Side-chain replacements in a nanobody modelled against the molybdopterin synthase sulfur carrier subunit

The target was the molybdopterin synthase sulfur carrier subunit from Bacillales, a small protein that carries sulfur for molybdenum cofactor synthesis. The site considered here posed a mixed chemical problem. Its strands presented a greasy surface made of L5, F7, V67 and I71, extended by A50 and by F55 in a neighboring loop. Charged residues surrounded this surface: the acids E17, E53 and E54, and the bases K3 and R11. A binder therefore had to cover nonpolar side chains while placing its own charges with care. Both the structures and the judgments of binding were computed, and no experiment stands behind either.

Target sequence: MNKILFFAHLRDEVGEESVQLEVAGKTVAEVKAIVAEQYKVAKLDTAMTAINEEFAPNEEVIQDGDVIALIPPVSGG

The binder was a nanobody, numbered here sequentially along its chain rather than by an antibody scheme. Most of its modelled contacts came from the long third loop, CDR3. There, Y101 lay against K3 and L5 of the target, P102 against E53 and V67, P104 against A50, E53 and F55, I107 against F55, and L110 against F7 and I71. K100 paired with E17, while D112 sat near that same acid despite the like charge. From the first two loops, Y32 and R52 both reached E53. This starting design was the first baseline, and each variant was compared with the best design available at that point.

Starting nanobody sequence: QVQLQESGGGLVQAGGSLRLSCAASGRTSSLYAMGWFRQAPGKEREFVATVRWDDGKTVYADFVKGRFTLSRDNAKNMVYLQMNSLKPEDTAVYYCGAGKYPVPIYIPILWDYWGQGTQVTVSS

Predicted complex (target, then binder):
Amino acid sequence: MNKILFFAHLRDEVGEESVQLEVAGKTVAEVKAIVAEQYKVAKLDTAMTAINEEFAPNEEVIQDGDVIALIPPVSGG
Amino acid sequence: QVQLQESGGGLVQAGGSLRLSCAASGRTSSLYAMGWFRQAPGKEREFVATVRWDDGKTVYADFVKGRFTLSRDNAKNMVYLQMNSLKPEDTAVYYCGAGKYPVPIYIPILWDYWGQGTQVTVSS
């Protein structure tokens, strides 16, 4: 079981601060696809992802108990 | 459901010291970390220091370089920032922040709760 955290406009689109999903063994990219489909969220492929305080690439594999944060890209500044 | 209140800001000469306090109230048992950020006029809010609530592990921004010390009093749900050897570039509004989850600590948007801020002004 993994906790998925949403930030900024993603919270409004999902309607929750967080959800729990069974995604251990999936990649970050796969988790984004699952969340996008299940919660009708657009453009998650460009969101940054953190696993347990560290940014992670799309190919990183999720482990059981990981906390996953989905962070929309912010404009340059 | 967590409220944060900062205090201890003020005007001080370069080389001086201030101690900031942040009181947390409400459902504080859910907190993962508390910390301090600062924002100077025309700049973005930047990380200063954080403490992990369960084990007391502290992390400081590089610019701190041993000048600031973060401490906590779990019985009172307080964190303190002792600021020594203050420089004019430390002038900013200092914000207490609190977070519920393990996220990258130096990114303000990822923190769940914020105080109103307390002004620190360091004159040369």

The first variant carried P104→R + I109→Q, two replacements in CDR3. It was predicted to weaken binding, and the baseline stayed as it was. P104 had rested on A50, E53 and F55 of the target, whereas I109 had made only slight contact with F7. Neither new side chain settled into a reliable position in the model. A likely reason is that a charged and a polar side chain had less to offer the nonpolar parts of this surface, but the pair was tested together and the loss cannot be divided between them.

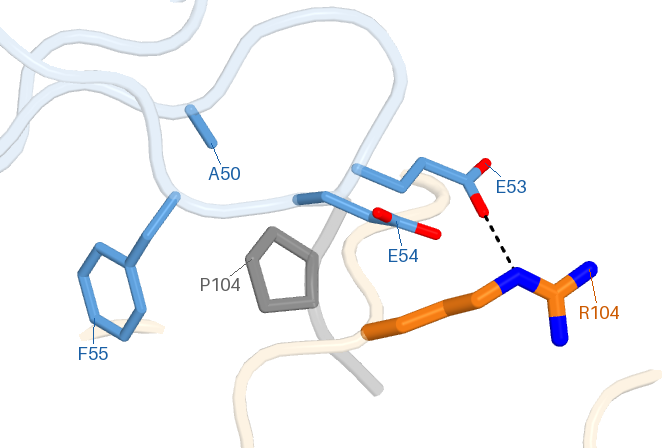
Close-up of the binder's P104→R near A50, E53, E54 and F55 of the target, with the old side chain in gray, the new one in orange and the target's residues in blue. Here and below, any dashes link polar atoms that lie close in one sampled model; the discussion ignores those that don't recur across predictions.

Y106→F + I109→L came next, again within CDR3. This variant was predicted to strengthen binding, and both replacements were carried into the baseline. Y106 and I109 had each made only marginal contact, with F55 and F7 of the target respectively. In the new model F106 lay firmly against F55, and L109 did the same against F7. Removing the tyrosine hydroxyl left a wholly nonpolar ring, which may have suited F55 better. Leucine is no more greasy in kind than isoleucine, only differently branched, so its benefit was probably one of shape. How much each replacement contributed is unknown.

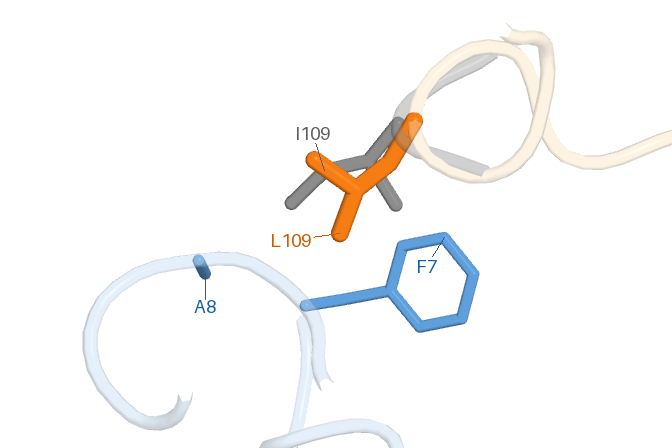
Close-up of the binder's I109→L near F7 and A8 of the target.

A single replacement, L110→V, was then made toward the end of CDR3. Binding was predicted to weaken, and the baseline was kept. The shorter V110 still touched F7 and I71 of the target, as L110 had. Around it, Y101 gave up K3 but gained contact with F7 and a hydrogen bond to E17, while P102 exchanged N52 for E53. The list of contacts therefore does not show a clear loss. Valine is one carbon smaller than leucine, and it may simply have filled the space against F7 and I71 less well.

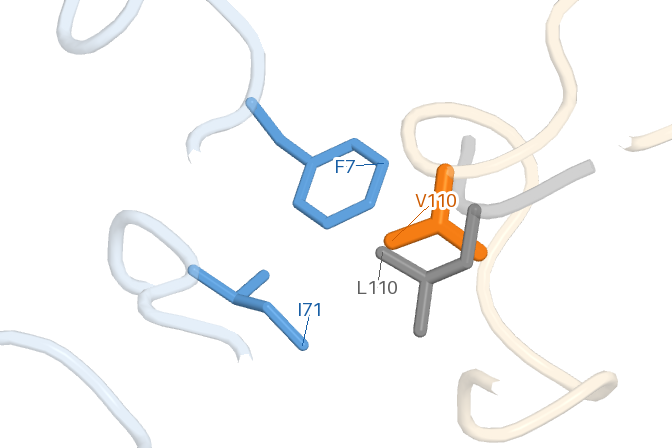
Close-up of the binder's L110→V near F7 and I71 of the target.

The following variant moved to the first two loops, with Y32→N in CDR1 and R52→A in CDR2. The pair was predicted to weaken binding and was not kept. Both original residues had served the same target acid: Y32 touched E53 and hydrogen-bonded to it, and R52 formed a salt bridge with it. N32 and A52 had no dependable placement in the model. Alanine has no charge with which to answer an acid, which probably accounts for part of the decline, although the two positions were not separated.

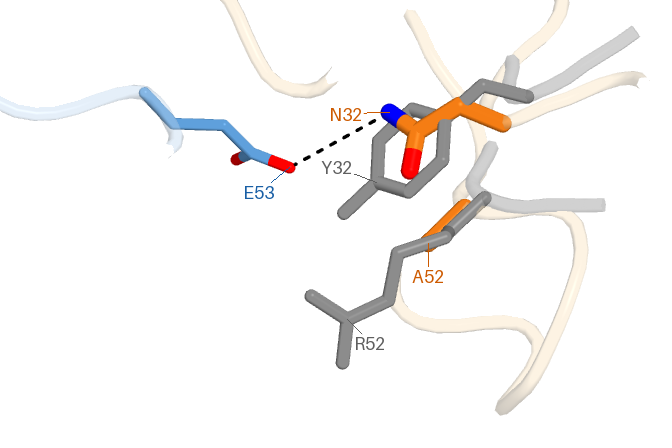
Close-up of the binder's Y32→N and R52→A near E53 of the target.

In P104→I + I105→V, two neighboring CDR3 residues were replaced by other nonpolar ones. This variant too was predicted to bind more weakly than the baseline, which remained in place. I104 kept the contacts of P104 with A50, E53 and F55 and added E54, while V105 lost a faint contact with E53. Elsewhere, V103 gained F7 and A69, and Y101 exchanged K3 for E53, but P102 lost both N52 and V67. With gains and losses on each side, the contacts do not settle the matter; the loosening of P102 is one possible cause.

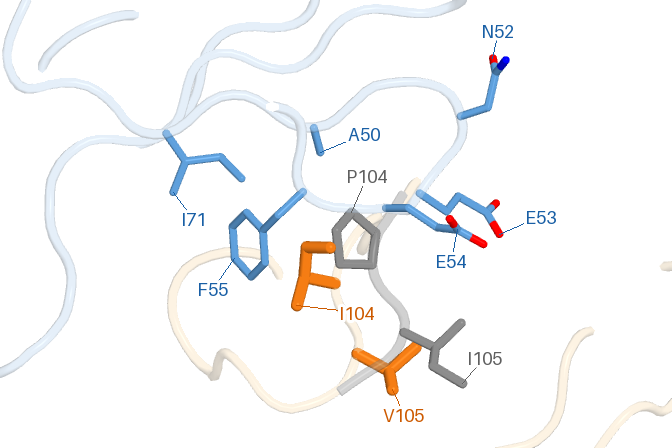
Close-up of the binder's P104→I and I105→V near A50, N52, E53, E54, F55 and I71 of the target.

P102→S tested that CDR3 position directly. The replacement was predicted to weaken binding, and P102 stayed in the baseline. The proline had been lying against N52 and V67 of the target, and S102 took up no well-defined position in its place. Serine is smaller and more polar than proline, so it probably offered V67 less nonpolar surface.

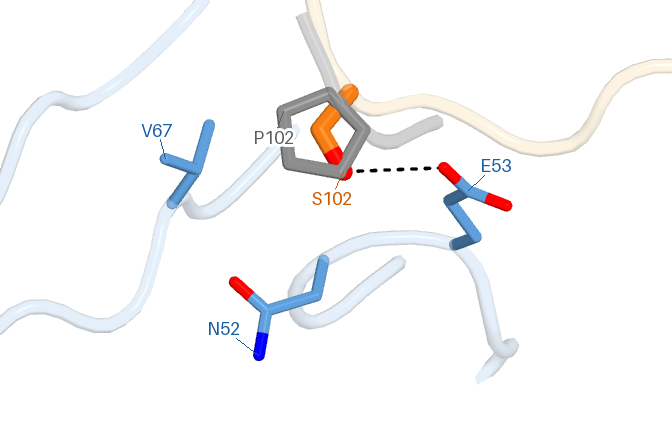
Close-up of the binder's P102→S near N52, E53 and V67 of the target.

Serine was also placed at another CDR3 position, in the variant I107→S. Here the model predicted a large loss of binding, and the baseline did not change. I107 had covered F55 of the target, a contact for which S107 supplied no reliable substitute. The inference is straightforward: a small polar side chain is a poor partner for an exposed aromatic ring.

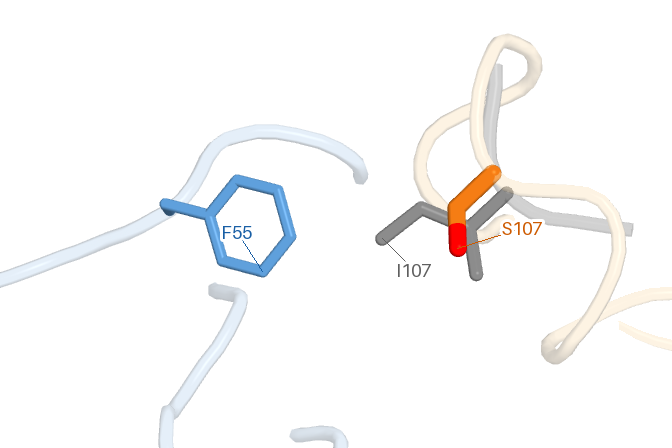
Close-up of the binder's I107→S near F55 of the target.

G99→R introduced a long, positively charged side chain at the start of CDR3. It was predicted to strengthen binding and joined the baseline. G99, having no side chain, had made no lasting contact with the target. R99 formed a salt bridge with E53. Opposite charges attract, and this pairing is the probable source of the improvement, since no other residue was altered.

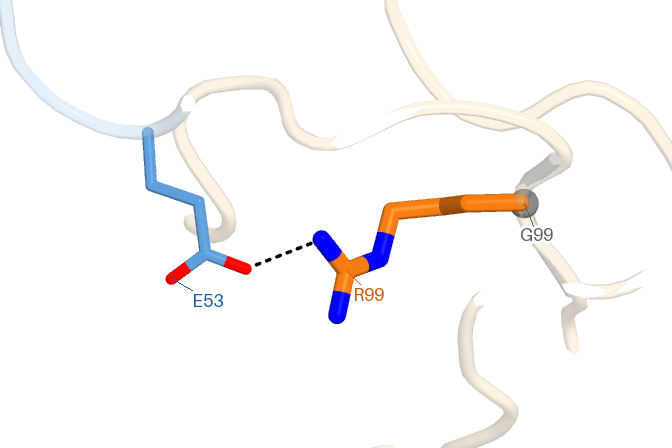
Close-up of the binder's G99→R near E53 of the target.

L110→I + D112→P altered two positions near the end of CDR3. The variant was predicted to weaken binding greatly, and neither replacement was kept. L110 had covered F7 and I71 of the target, and D112 had brushed against R11. Both new side chains lacked a trustworthy position. Isoleucine is as large and as nonpolar as leucine, so any fault at 110 would lie in its shape; at 112, proline removed a negative charge near a basic residue. Either change could have mattered.

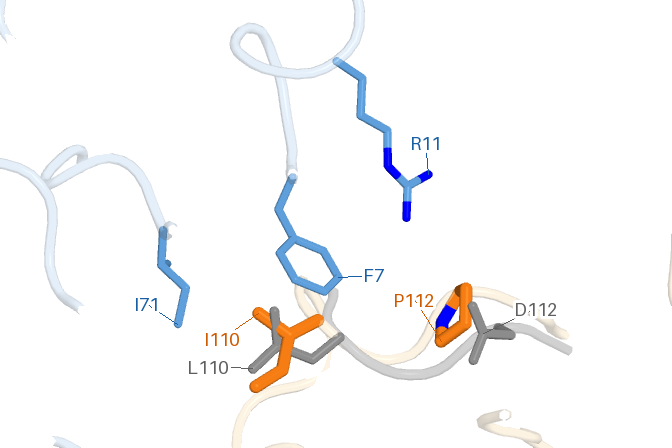
Close-up of the binder's L110→I and D112→P near F7, R11 and I71 of the target.

The related variant L110→I + D112→V kept the same change at 110 and placed a different nonpolar residue at 112. A large loss of binding was again predicted, leaving the baseline untouched. As before, neither I110 nor V112 was placed with confidence, and the contacts of L110 with F7 and I71 were no longer secure. Valine, like proline, cannot offer R11 a negative charge. Because L110→I was present in both pairs, they do not show which position was responsible.

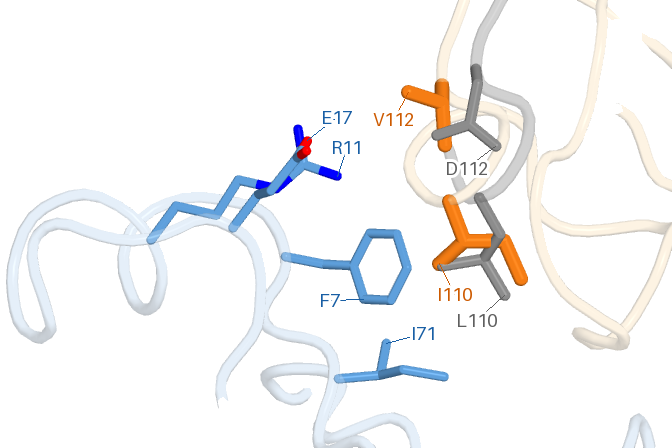
Close-up of the binder's L110→I and D112→V near F7, R11, E17 and I71 of the target.

L110→V was then examined alone once more, now in a baseline that contained R99, F106 and L109. Binding was predicted to fall sharply, so L110 was retained. V110 still touched F7 and I71 of the target. Y101 gained a hydrogen bond to E17 but left K3, V103 gained F7, and the salt bridge between R99 and E53 disappeared. The loss of that charge pair may help explain the size of the decline, alongside the smaller bulk of valine.

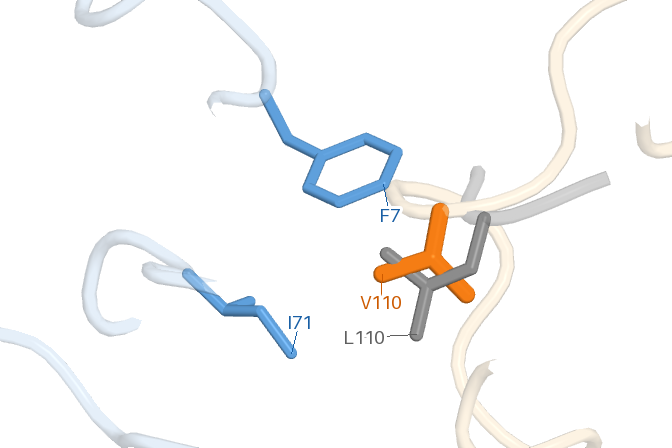
Close-up of the binder's L110→V near F7 and I71 of the target, in the later baseline.

P102→R + I107→A combined a larger, charged side chain with a smaller, nonpolar one. The result was a large predicted loss of binding, and the baseline was unchanged. R102 kept N52 and reached the acid E53, but it no longer touched V67. A107 made no steady contact with the target, so the cover that I107 had given F55 was gone. Alanine is nonpolar but short, which suggests that size as well as greasiness counted at 107. The effect of P102→R cannot be read separately.

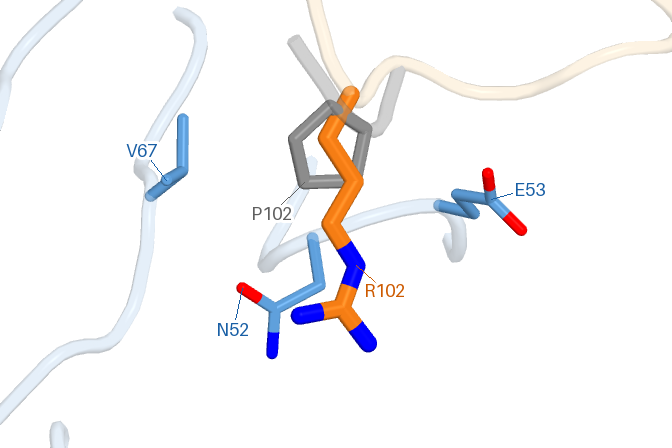
Close-up of the binder's P102→R near N52, E53 and V67 of the target.

K100→R + L109→M exchanged one basic residue for another and one nonpolar residue for another. The variant was predicted to strengthen binding, and both replacements entered the baseline. K100 had by then only grazed E17 of the target, whereas R100 formed a salt bridge with it, even though the like-charged R11 was close. M109 kept light contact with F7 and A8 and added a slight one with I71. The firmer charge pair is the more visible change, but the credit remains shared.

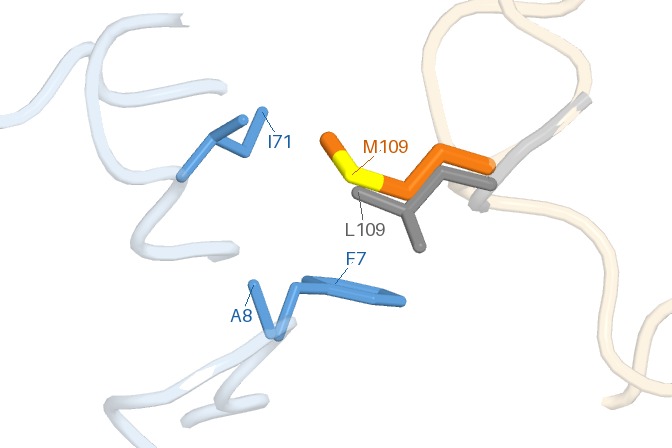
Close-up of the binder's L109→M near F7, A8 and I71 of the target.

At the neighboring position, Y101→M replaced an aromatic side chain with a flexible nonpolar one. Binding was predicted to weaken greatly, and Y101 was kept. M101 still touched K3 and L5 of the target and even added V67, while P102 gained E53. The contacts thus fail to explain the outcome. What had been removed was the aromatic ring with its hydroxyl, and one or both may have mattered in ways that a contact list does not capture.

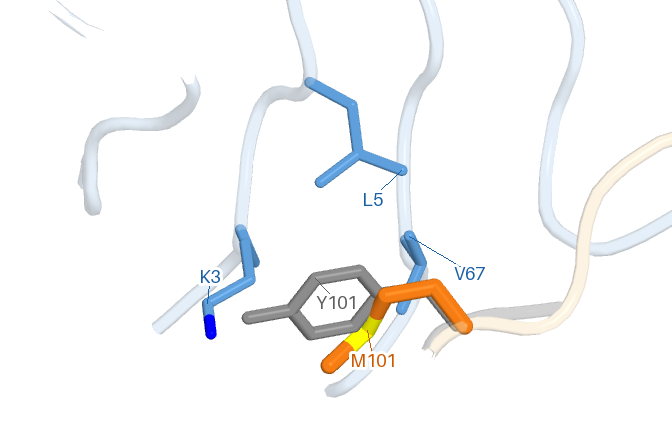
Close-up of the binder's Y101→M near K3, L5 and V67 of the target.

Y101→M + I105→P set the same methionine beside a new proline. This combination was likewise predicted to lose much of its binding, and it was not adopted. M101 lay against L5 and V67 but no longer touched K3, and P105 made the same faint contact with E53 that I105 had made. Y32 and R52 both regained E53, the former through a hydrogen bond and the latter through a salt bridge. These additions evidently did not compensate, and the contacts do not say why.

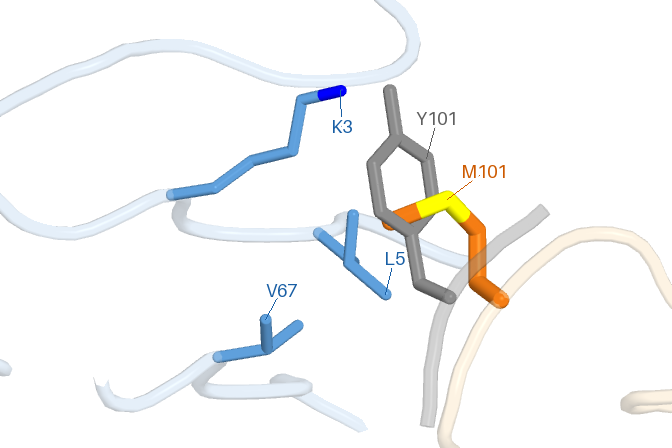
Close-up of Y101→M, from the variant that also carried I105→P, near K3, L5 and V67 of the target.

Y101→M + L110→V joined two replacements that had each been examined alone. A large loss of binding was predicted, and the baseline stood. M101 rested on L5 and V67 of the target without K3, and V110 still touched F7 and I71. Y32 gained a hydrogen bond to E53, P102 gained contact with the same acid, and V103 gained F7. The additional contacts again did not offset whatever was lost with the tyrosine ring and the fuller leucine side chain.

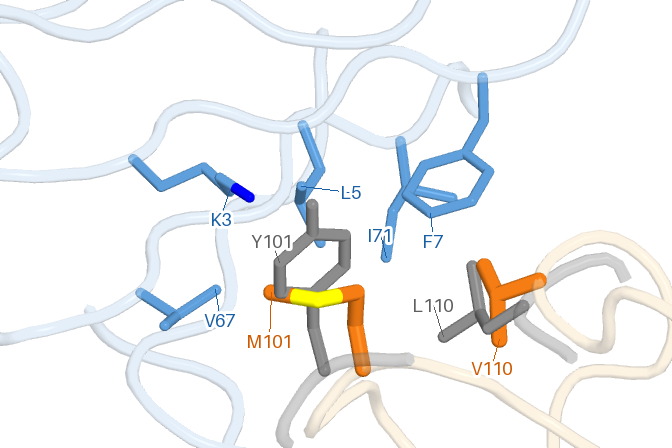
Close-up of the binder's Y101→M and L110→V near K3, L5, F7, V67 and I71 of the target.

The best design was therefore the baseline reached with K100→R + L109→M. Relative to the starting nanobody it carried G99→R, K100→R, Y106→F and I109→M, the last reached by way of leucine. It was predicted to bind far better than the starting design, with moderate confidence in the modelled interface.

Best nanobody sequence: QVQLQESGGGLVQAGGSLRLSCAASGRTSSLYAMGWFRQAPGKEREFVATVRWDDGKTVYADFVKGRFTLSRDNAKNMVYLQMNSLKPEDTAVYYCGARRYPVPIFIPMLWDYWGQGTQVTVSS

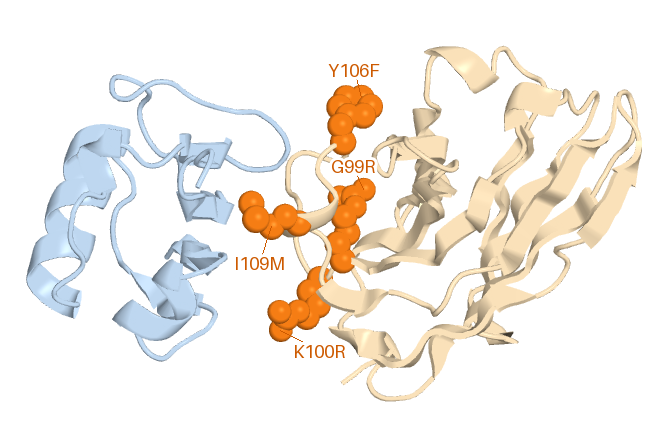
The whole final complex, with the target in pale blue, the binder in pale orange and the side chains that differ from the start shown as orange spheres.

Taken together, the predictions favored a binder whose CDR3 covered the target's nonpolar surface and placed positive charge beside its acids. Position 110 called for leucine against F7 and I71: valine was predicted to be worse in both baselines where it was tried alone, and isoleucine appeared only in poor pairs. Position 107 needed a nonpolar side chain of some size against F55, since serine alone was heavily penalized and alanine failed in company with P102→R. At 101, tyrosine was preferred to methionine, although the contacts did not reveal the reason. Proline was the best residue tried at 102, where serine alone was worse, and also at 104, where both alternatives were tested only in pairs.

Arginine at 99 had the clearest support among the charged residues, through its salt bridge with E53. Arginine at 100, facing E17, and the nonpolar residues F106 and M109 were favored too, but each arrived with a partner. Y32, R52 and D112 are best left alone until they are tested singly. The predictions advise against small or polar side chains over F55 and V67, against trimming the leucine at 110, and against judging a replacement by the number of contacts it gains, because several variants gained contacts and were still predicted to bind less well.